# A minibinder against a bacterial molybdopterin synthase sulfur carrier subunit

The starting design is a 91-residue minibinder that lays its β-sheet against the sulfur carrier subunit of a bacterial molybdopterin synthase.

Target sequence: MAVTVYIPTPFRRATGNRDRVTVAADDVGSLLDTLEQSYATLRGLVRNEHGEVHHHVNIFVNSEGIDALQGLKTPLQDGDEVTIIPALAGGGP

Starting design: MNVWVTQRDKGGGPSIFKDDIVEFAVKSDSEDVKKVVKEVVEIYRKYGKNINYSKDTYTIGKYTVEVETEKIKPGPKVPATYVLTLNINPQ

The two are predicted to dock like this:
């Protein structure tokens, strides 16, 4: 499934200043796996070392938060938009 | 270096990037960096919840500061999230 991912400004350096990237994935978990493999500096920003989404990061498929869906197992379809929202302040090098 | 401040719209009027949120964002930074962040925040507070995407560059003391602002709203029933992102580099 070809999916568009919106990258918020705090993470944009990790994606070469792209606000949107296209990823082929069947669910949210595999989307994040593929995204982190393509952009190694995203590792740790969205998910912890155990593969869990940080509690201060929200992920939406279209207009629905994945916590109200199937979490990382939420299925994706062609043309879906995934939005990553950093909910707390932070910083890095 | 990268610093960001976020605030979800929980109502309560037009103001954003409140002091407690800003202090939390910079709690581990040097005093020089804290001052830069607070100066930038003051520039954008005047816009309140009317901010949208922007990208600007400032010179503040010995730093060049790239600043991006955005409002993220995935759907009409989802509260907006306002983000101020700073990239702070020595000159």
């Amino acid at each position: 499934m070809a999916v568009t991912v919106y990258i918020p400004t705090p993470f944009r350096r990790a994606t070469g200043n792209r606000d949107r990237v296209t990823v082929a994935a069947d669910d949210v978990g595999s989307l994040l796996d593929t995204l982190e493999q393509s952009y190694a500096t995203l590792r740790g920003l969205v998910r912890n070392e155990h593969g869990e989404v940080h509690h201060h990061v929200n992920i939406f498929v279209n207009s629905e938060g994945i916590d109200a869906l199937q979490g990382l197992k939420t299925p994706l379809q062609d043309g879906d938009e995934v939005t990553i929202i950093p909910a707390l302040a932070g910083g890095g090098p | 270096m990268n610093v960001w401040v976020t605030q979800r719209d929980k109502g309560g009027g037009p103001s954003i990037f409140k002091d407690d949120i800003v202090e939390f964002a910079v709690k581990s930074d040097s005093e020089d960096v804290k001052k830069v962040v607070k100066e930038v925040v003051e520039i954008y507070r005047k816009y309140g919840k009317n901010i949208n995407y922007s990208k600007d560059t400032y010179t503040i003391g010995k730093y060049t500061v790239e600043v991006e602002t955005e409002k993220i709203k995935p759907g009409p029933k989802v509260p907006a999230t306002y983000v101020l992102t700073l990239n702070i580099n020595p000159q």

Binder strand 1 runs along the target's C-terminal tail. Strands 3 and 4 cover target Thr9, Pro10 and Ile85, and the loop between them reaches target Phe60. All structures, and all judgments of whether binding rises, falls or holds, are computed rather than measured. Each step mutates the incumbent, the best design so far.

## Strand 1 and the neighbouring sheet

In step 1, alanine in place of binder Val3 counts as a loss for predicted binding. Both residues merely graze target Gly90 and Gly91, so direct contacts explain little. Elsewhere the contacts shift, and binder Glu68 loses its salt bridge to target Arg12.

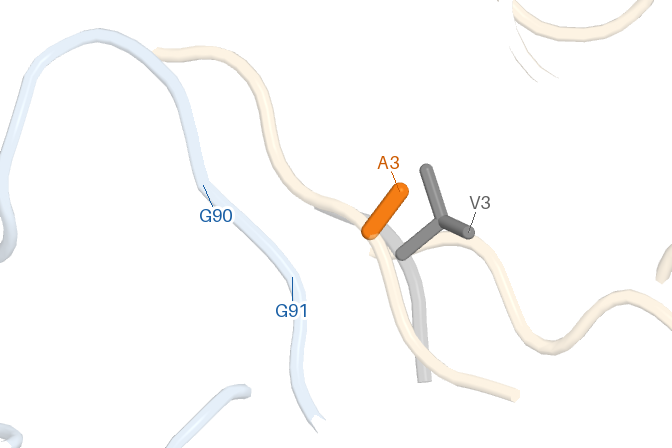
Alanine in place of binder Val3 near target Gly90 and Gly91, with the old side chain gray, the new one orange and target residues blue. These views use one predicted model apiece and draw its polar contacts as dashes; a bond that most other predictions lack is treated as absent in the text.

Step 2 puts valine in place of binder Thr85, and the predicted effect on affinity is strongly detrimental. Valine has a similar shape and packs against target Thr9 and Pro10, but lacks the hydroxyl that hydrogen-bonds to Thr9. That bond probably matters, although the binder's Glu68 salt bridge also disappears.

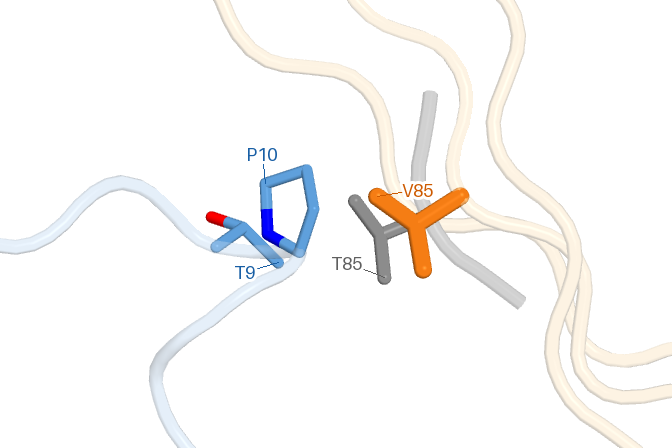
Valine in place of binder Thr85, with target Thr9 and Pro10.

Step 3 combines leucine in place of binder Arg8, histidine in place of Phe24 and lysine in place of Glu68; this variant is predicted to bind far worse. It cannot be placed reliably on the target. Arg8 and Phe24 make only glancing contact, whereas Glu68 pairs with target Arg12, which would repel a lysine. Charge reversal is a plausible cause, but is not tested alone.

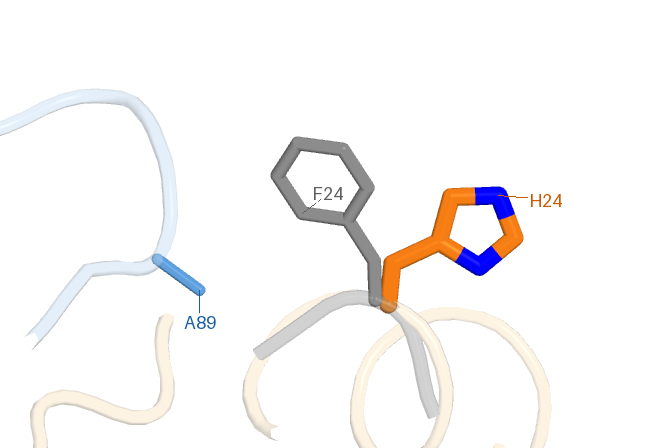
Histidine in place of binder Phe24, overlaid on the incumbent's pose near target Ala89.

If step 4 puts tyrosine in place of binder Trp4, valine in place of Ala25 and alanine in place of Val78, predicted binding is much poorer. Tyrosine keeps target Pro10 but loses Phe11, Gly91 and the hydrogen bonds to Leu88 and Gly90. Val25 still only brushes target Ala89, and Ala78 retains Phe60. The three effects cannot be separated here.

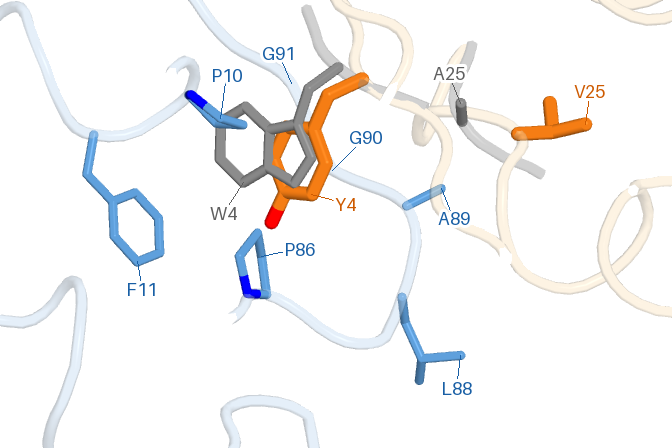
Tyrosine and valine in place of binder Trp4 and Ala25, with target Pro10, Phe11 and Leu88 to Gly91.

Judged against the incumbent, step 5, tyrosine in place of binder Trp4 alone, greatly diminishes predicted binding. No dependable binding mode emerges, so this mutation could by itself account for step 4. Tryptophan's fused rings apparently span target Pro10, Phe11 and the tail as a single ring cannot.

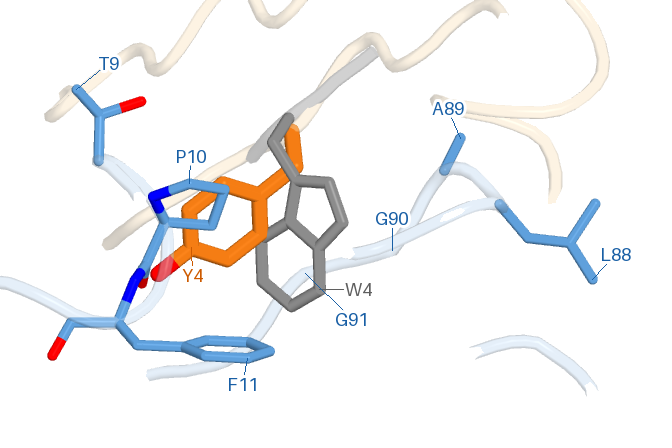
Tyrosine in place of binder Trp4, overlaid on the incumbent's pose beside target Pro10, Phe11 and Leu88 to Gly91.

## Around target Pro10, Arg12 and Arg13

In step 6, aspartate in place of binder Asn89 gives a predicted affinity gain. The asparagine has no stable partner, while aspartate forms a salt bridge with target Arg13, and binder Glu66 now pairs with that arginine too. The added charge seems to extend the interface without displacing anything. This variant becomes the incumbent.

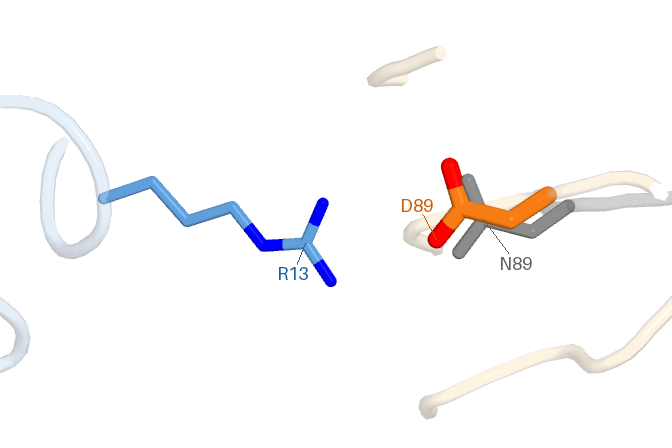
Aspartate in place of binder Asn89, with target Arg13.

In step 7, phenylalanine in place of binder Trp4 rates as a setback for predicted binding. The ring retains only target Pro10, and the backbone hydrogen bond with Gly90 is gone. As with tyrosine, a smaller aromatic appears unable to hold the tail.

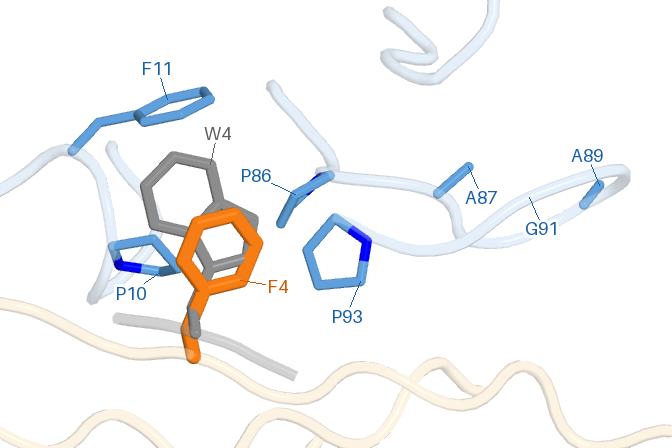
Phenylalanine in place of binder Trp4, with target Pro10, Phe11, Ala89 and Gly91.

Step 8 puts aspartate in place of binder Asn87, and the expected effect on affinity is detrimental. Packing against target Arg13 becomes a salt bridge, but binder Glu66 loses Arg13 and Glu68 loses Arg12. With Asp89 already nearby, another carboxylate may simply compete for the same arginine.

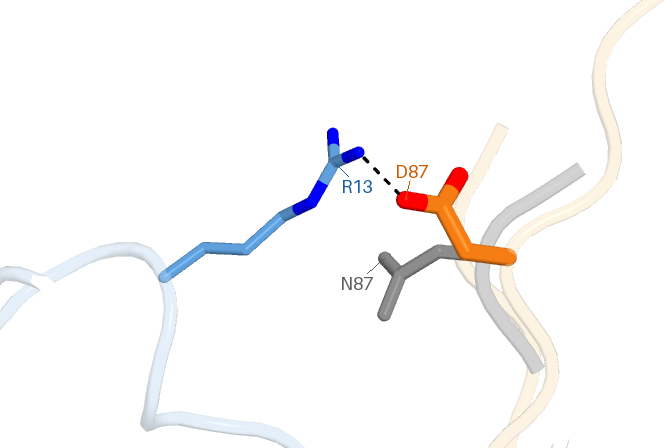
Aspartate in place of binder Asn87, with target Arg13.

The step 9 variant, with leucine in place of binder Glu70, is predicted to bind far less well. Its position on the target is uncertain. Glutamate hydrogen-bonds to target Tyr6 and to the side chain and backbone of Thr9, and pairs with Arg12. Leucine can supply none of these polar interactions, which probably explains the loss.

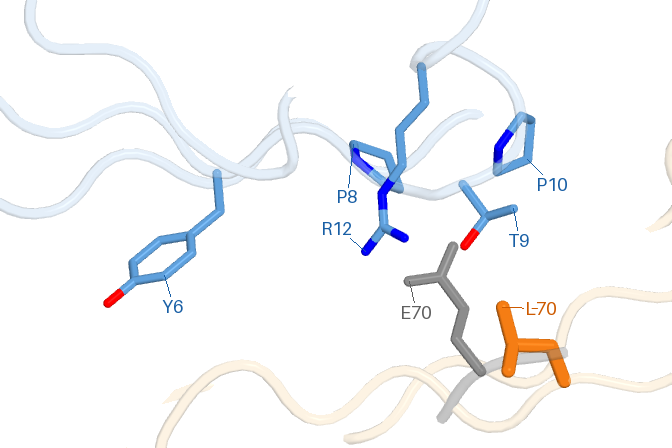
Leucine in place of binder Glu70, with target Tyr6, Thr9 and Arg12.

If alanine stands in place of binder Glu68, as in step 10, binding is expected to be much poorer. The methyl group scarcely reaches target Thr9 and cannot pair with Arg12. Binder Thr85 also loses its hydrogen bond to Thr9, and Glu66 its bridge to Arg13. A longer side chain may brace this patch, though this step cannot separate length from charge.

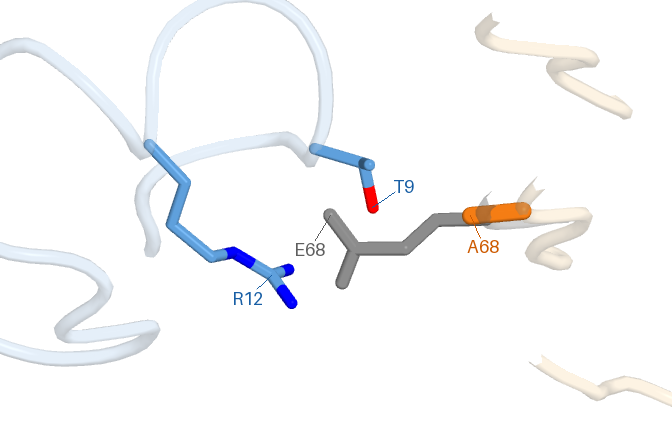
Alanine in place of binder Glu68, with target Thr9 and Arg12.

## The Pro74 loop and the nonpolar contacts

Relative to the incumbent, glycine in place of binder Pro74 in step 11 sharply reduces predicted binding. The variant has no well-defined placement. Proline rests on target Phe60 and Ile85 while its backbone hydrogen-bonds to Ser63. Glycine removes the ring and probably loosens the loop.

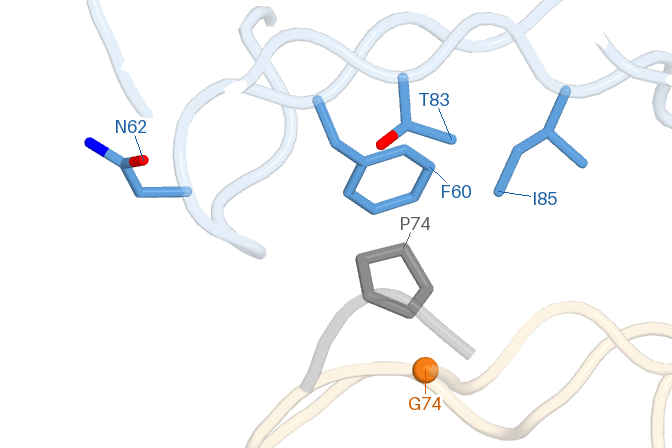
Glycine in place of binder Pro74, with target Phe60, Thr83 and Ile85.

In step 12, asparagine in place of binder Trp4 brings a large predicted affinity loss. The complex cannot be modelled with confidence. A small polar amide is presumably a poor substitute for the broad indole surface between target Pro10 and the tail.

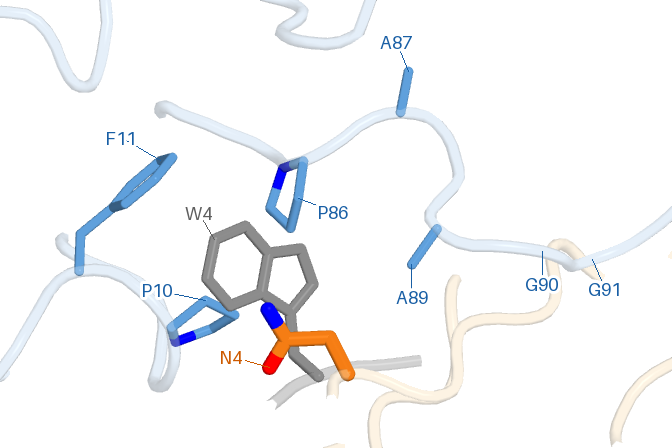
Asparagine in place of binder Trp4, with target Pro10, Phe11 and Ala89 to Gly91.

In step 13, phenylalanine in place of binder Val83 amounts to a heavy loss for predicted binding. No reliable complex results. Valine sits against target Pro10 in the middle of the interface, where there is probably no room for an aromatic ring.

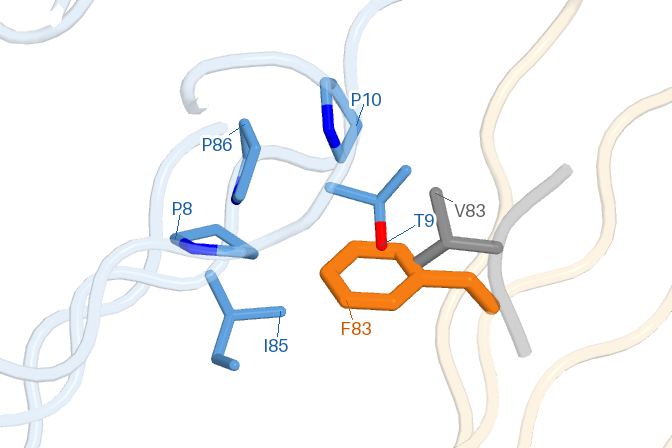
Phenylalanine in place of binder Val83, with target Pro10, Ile85 and Pro86.

Step 14 puts lysine in place of binder Arg8, alanine in place of Pro74 and histidine in place of Asn87, with a strongly detrimental predicted effect. The binding mode is unresolved. Arg8 only skims target Asn58, while Asn87 lies against Arg13. Step 11 makes the missing proline a suspect, but the other mutations may contribute.

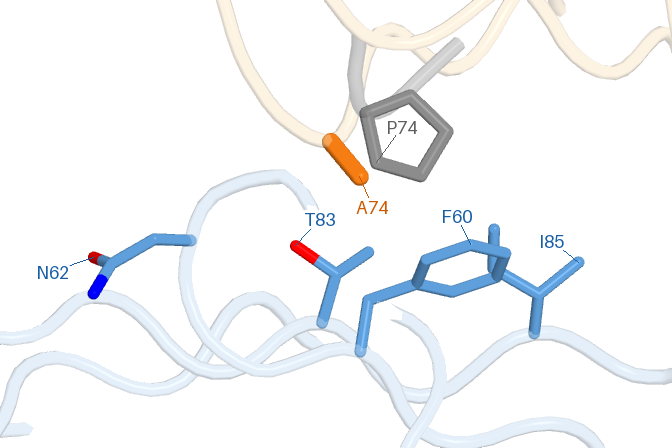
Alanine in place of binder Pro74, with target Phe60, Thr83 and Ile85.

The step 15 variant carries isoleucine in place of binder Thr6, valine in place of Ile72 and glutamine in place of Pro74, and is predicted to bind far worse. It finds no convincing fit. In the incumbent, Thr6 bonds to the backbone of the target's tail, Ile72 covers target Tyr6 and Ile85, and Pro74 covers Phe60. All three sites change together, so none can be singled out.

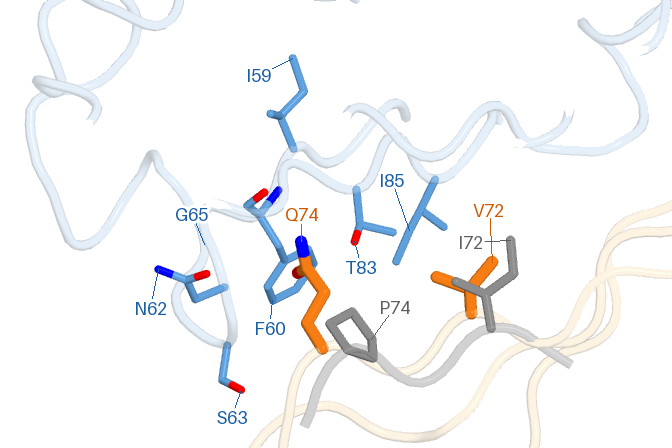
Glutamine and valine in place of binder Pro74 and Ile72, overlaid on the incumbent's pose near target Phe60, Ser63 and Ile85.

## Along the target's tail

If step 16 puts alanine in place of binder Thr6, phenylalanine in place of Asp29 and methionine in place of Glu68, predicted binding is better. Ala6 gives up threonine's hydrogen bonds but packs on target Pro86 and Ala87 and pairs backbone to backbone with Leu88. Phe29 reaches target Gly91, where aspartate has no lasting contact. Met68 forgoes the Arg12 salt bridge yet keeps the packing on target Thr9, suggesting that step 10 reflects lost length more than lost charge. No mutation earns individual credit, and all three enter the incumbent.

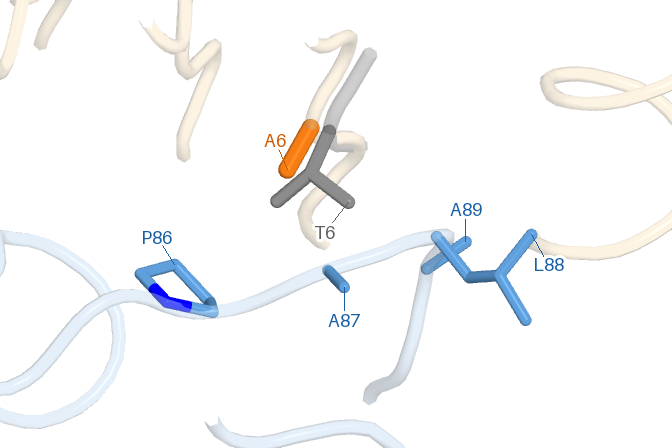
Alanine in place of binder Thr6, with target Pro86 to Ala89.

Against this incumbent, step 17, with serine in place of binder Val3, serine in place of Val5 and tryptophan in place of Asn87, greatly diminishes predicted binding. The variant cannot be positioned with any certainty. Both valines have little contact with the target, so the serines may instead weaken strand 1, while tryptophan may crowd target Arg13. These possibilities are not separated.

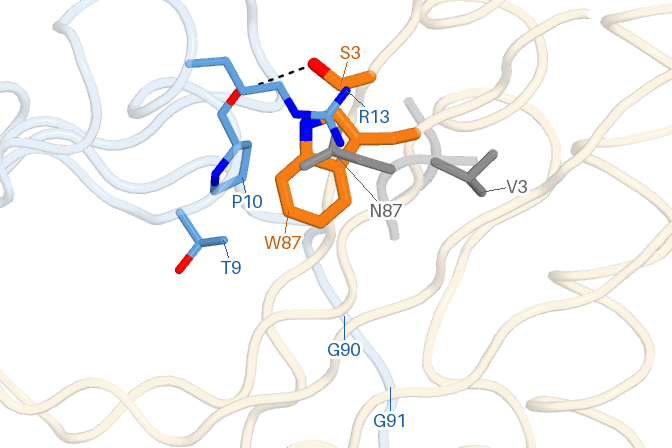
Tryptophan and serine in place of binder Asn87 and Val3, with target Arg13, Gly90 and Gly91.

## The interface as a whole

The best design comes from step 16 and differs from the start at Ala6, Phe29, Met68 and Asp89. Its interface is modelled with confidence, and it is predicted to bind far better than the starting design.

Final design: MNVWVAQRDKGGGPSIFKDDIVEFAVKSFSEDVKKVVKEVVEIYRKYGKNINYSKDTYTIGKYTVEVMTEKIKPGPKVPATYVLTLNIDPQ

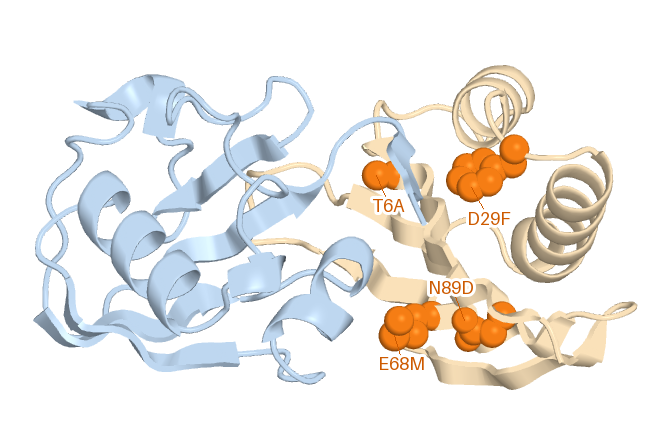
The final complex, with the target pale blue, the binder pale orange and side chains that differ from the start as orange spheres.

For this target, the predictions favor a strand that pairs with the backbone of its tail, anchored by tryptophan at binder position 4. Around target Thr9 and Pro10, they favor a carboxylate at binder position 70, a hydroxyl at 85, a compact nonpolar residue at 83 and a long side chain, not necessarily acidic, at 68. Binder Pro74 suits target Phe60 and Ile85, and binder Asp89 complements target Arg13. Binder Ala6, Phe29 and Met68 are supported only as a set.

The predictions argue against smaller replacements for binder Trp4, nonpolar substitutes for Glu70 or Thr85, aromatic bulk at 83, glycine at 74, truncation at 3 or 68, and an additional acid at 87 beside Asp89.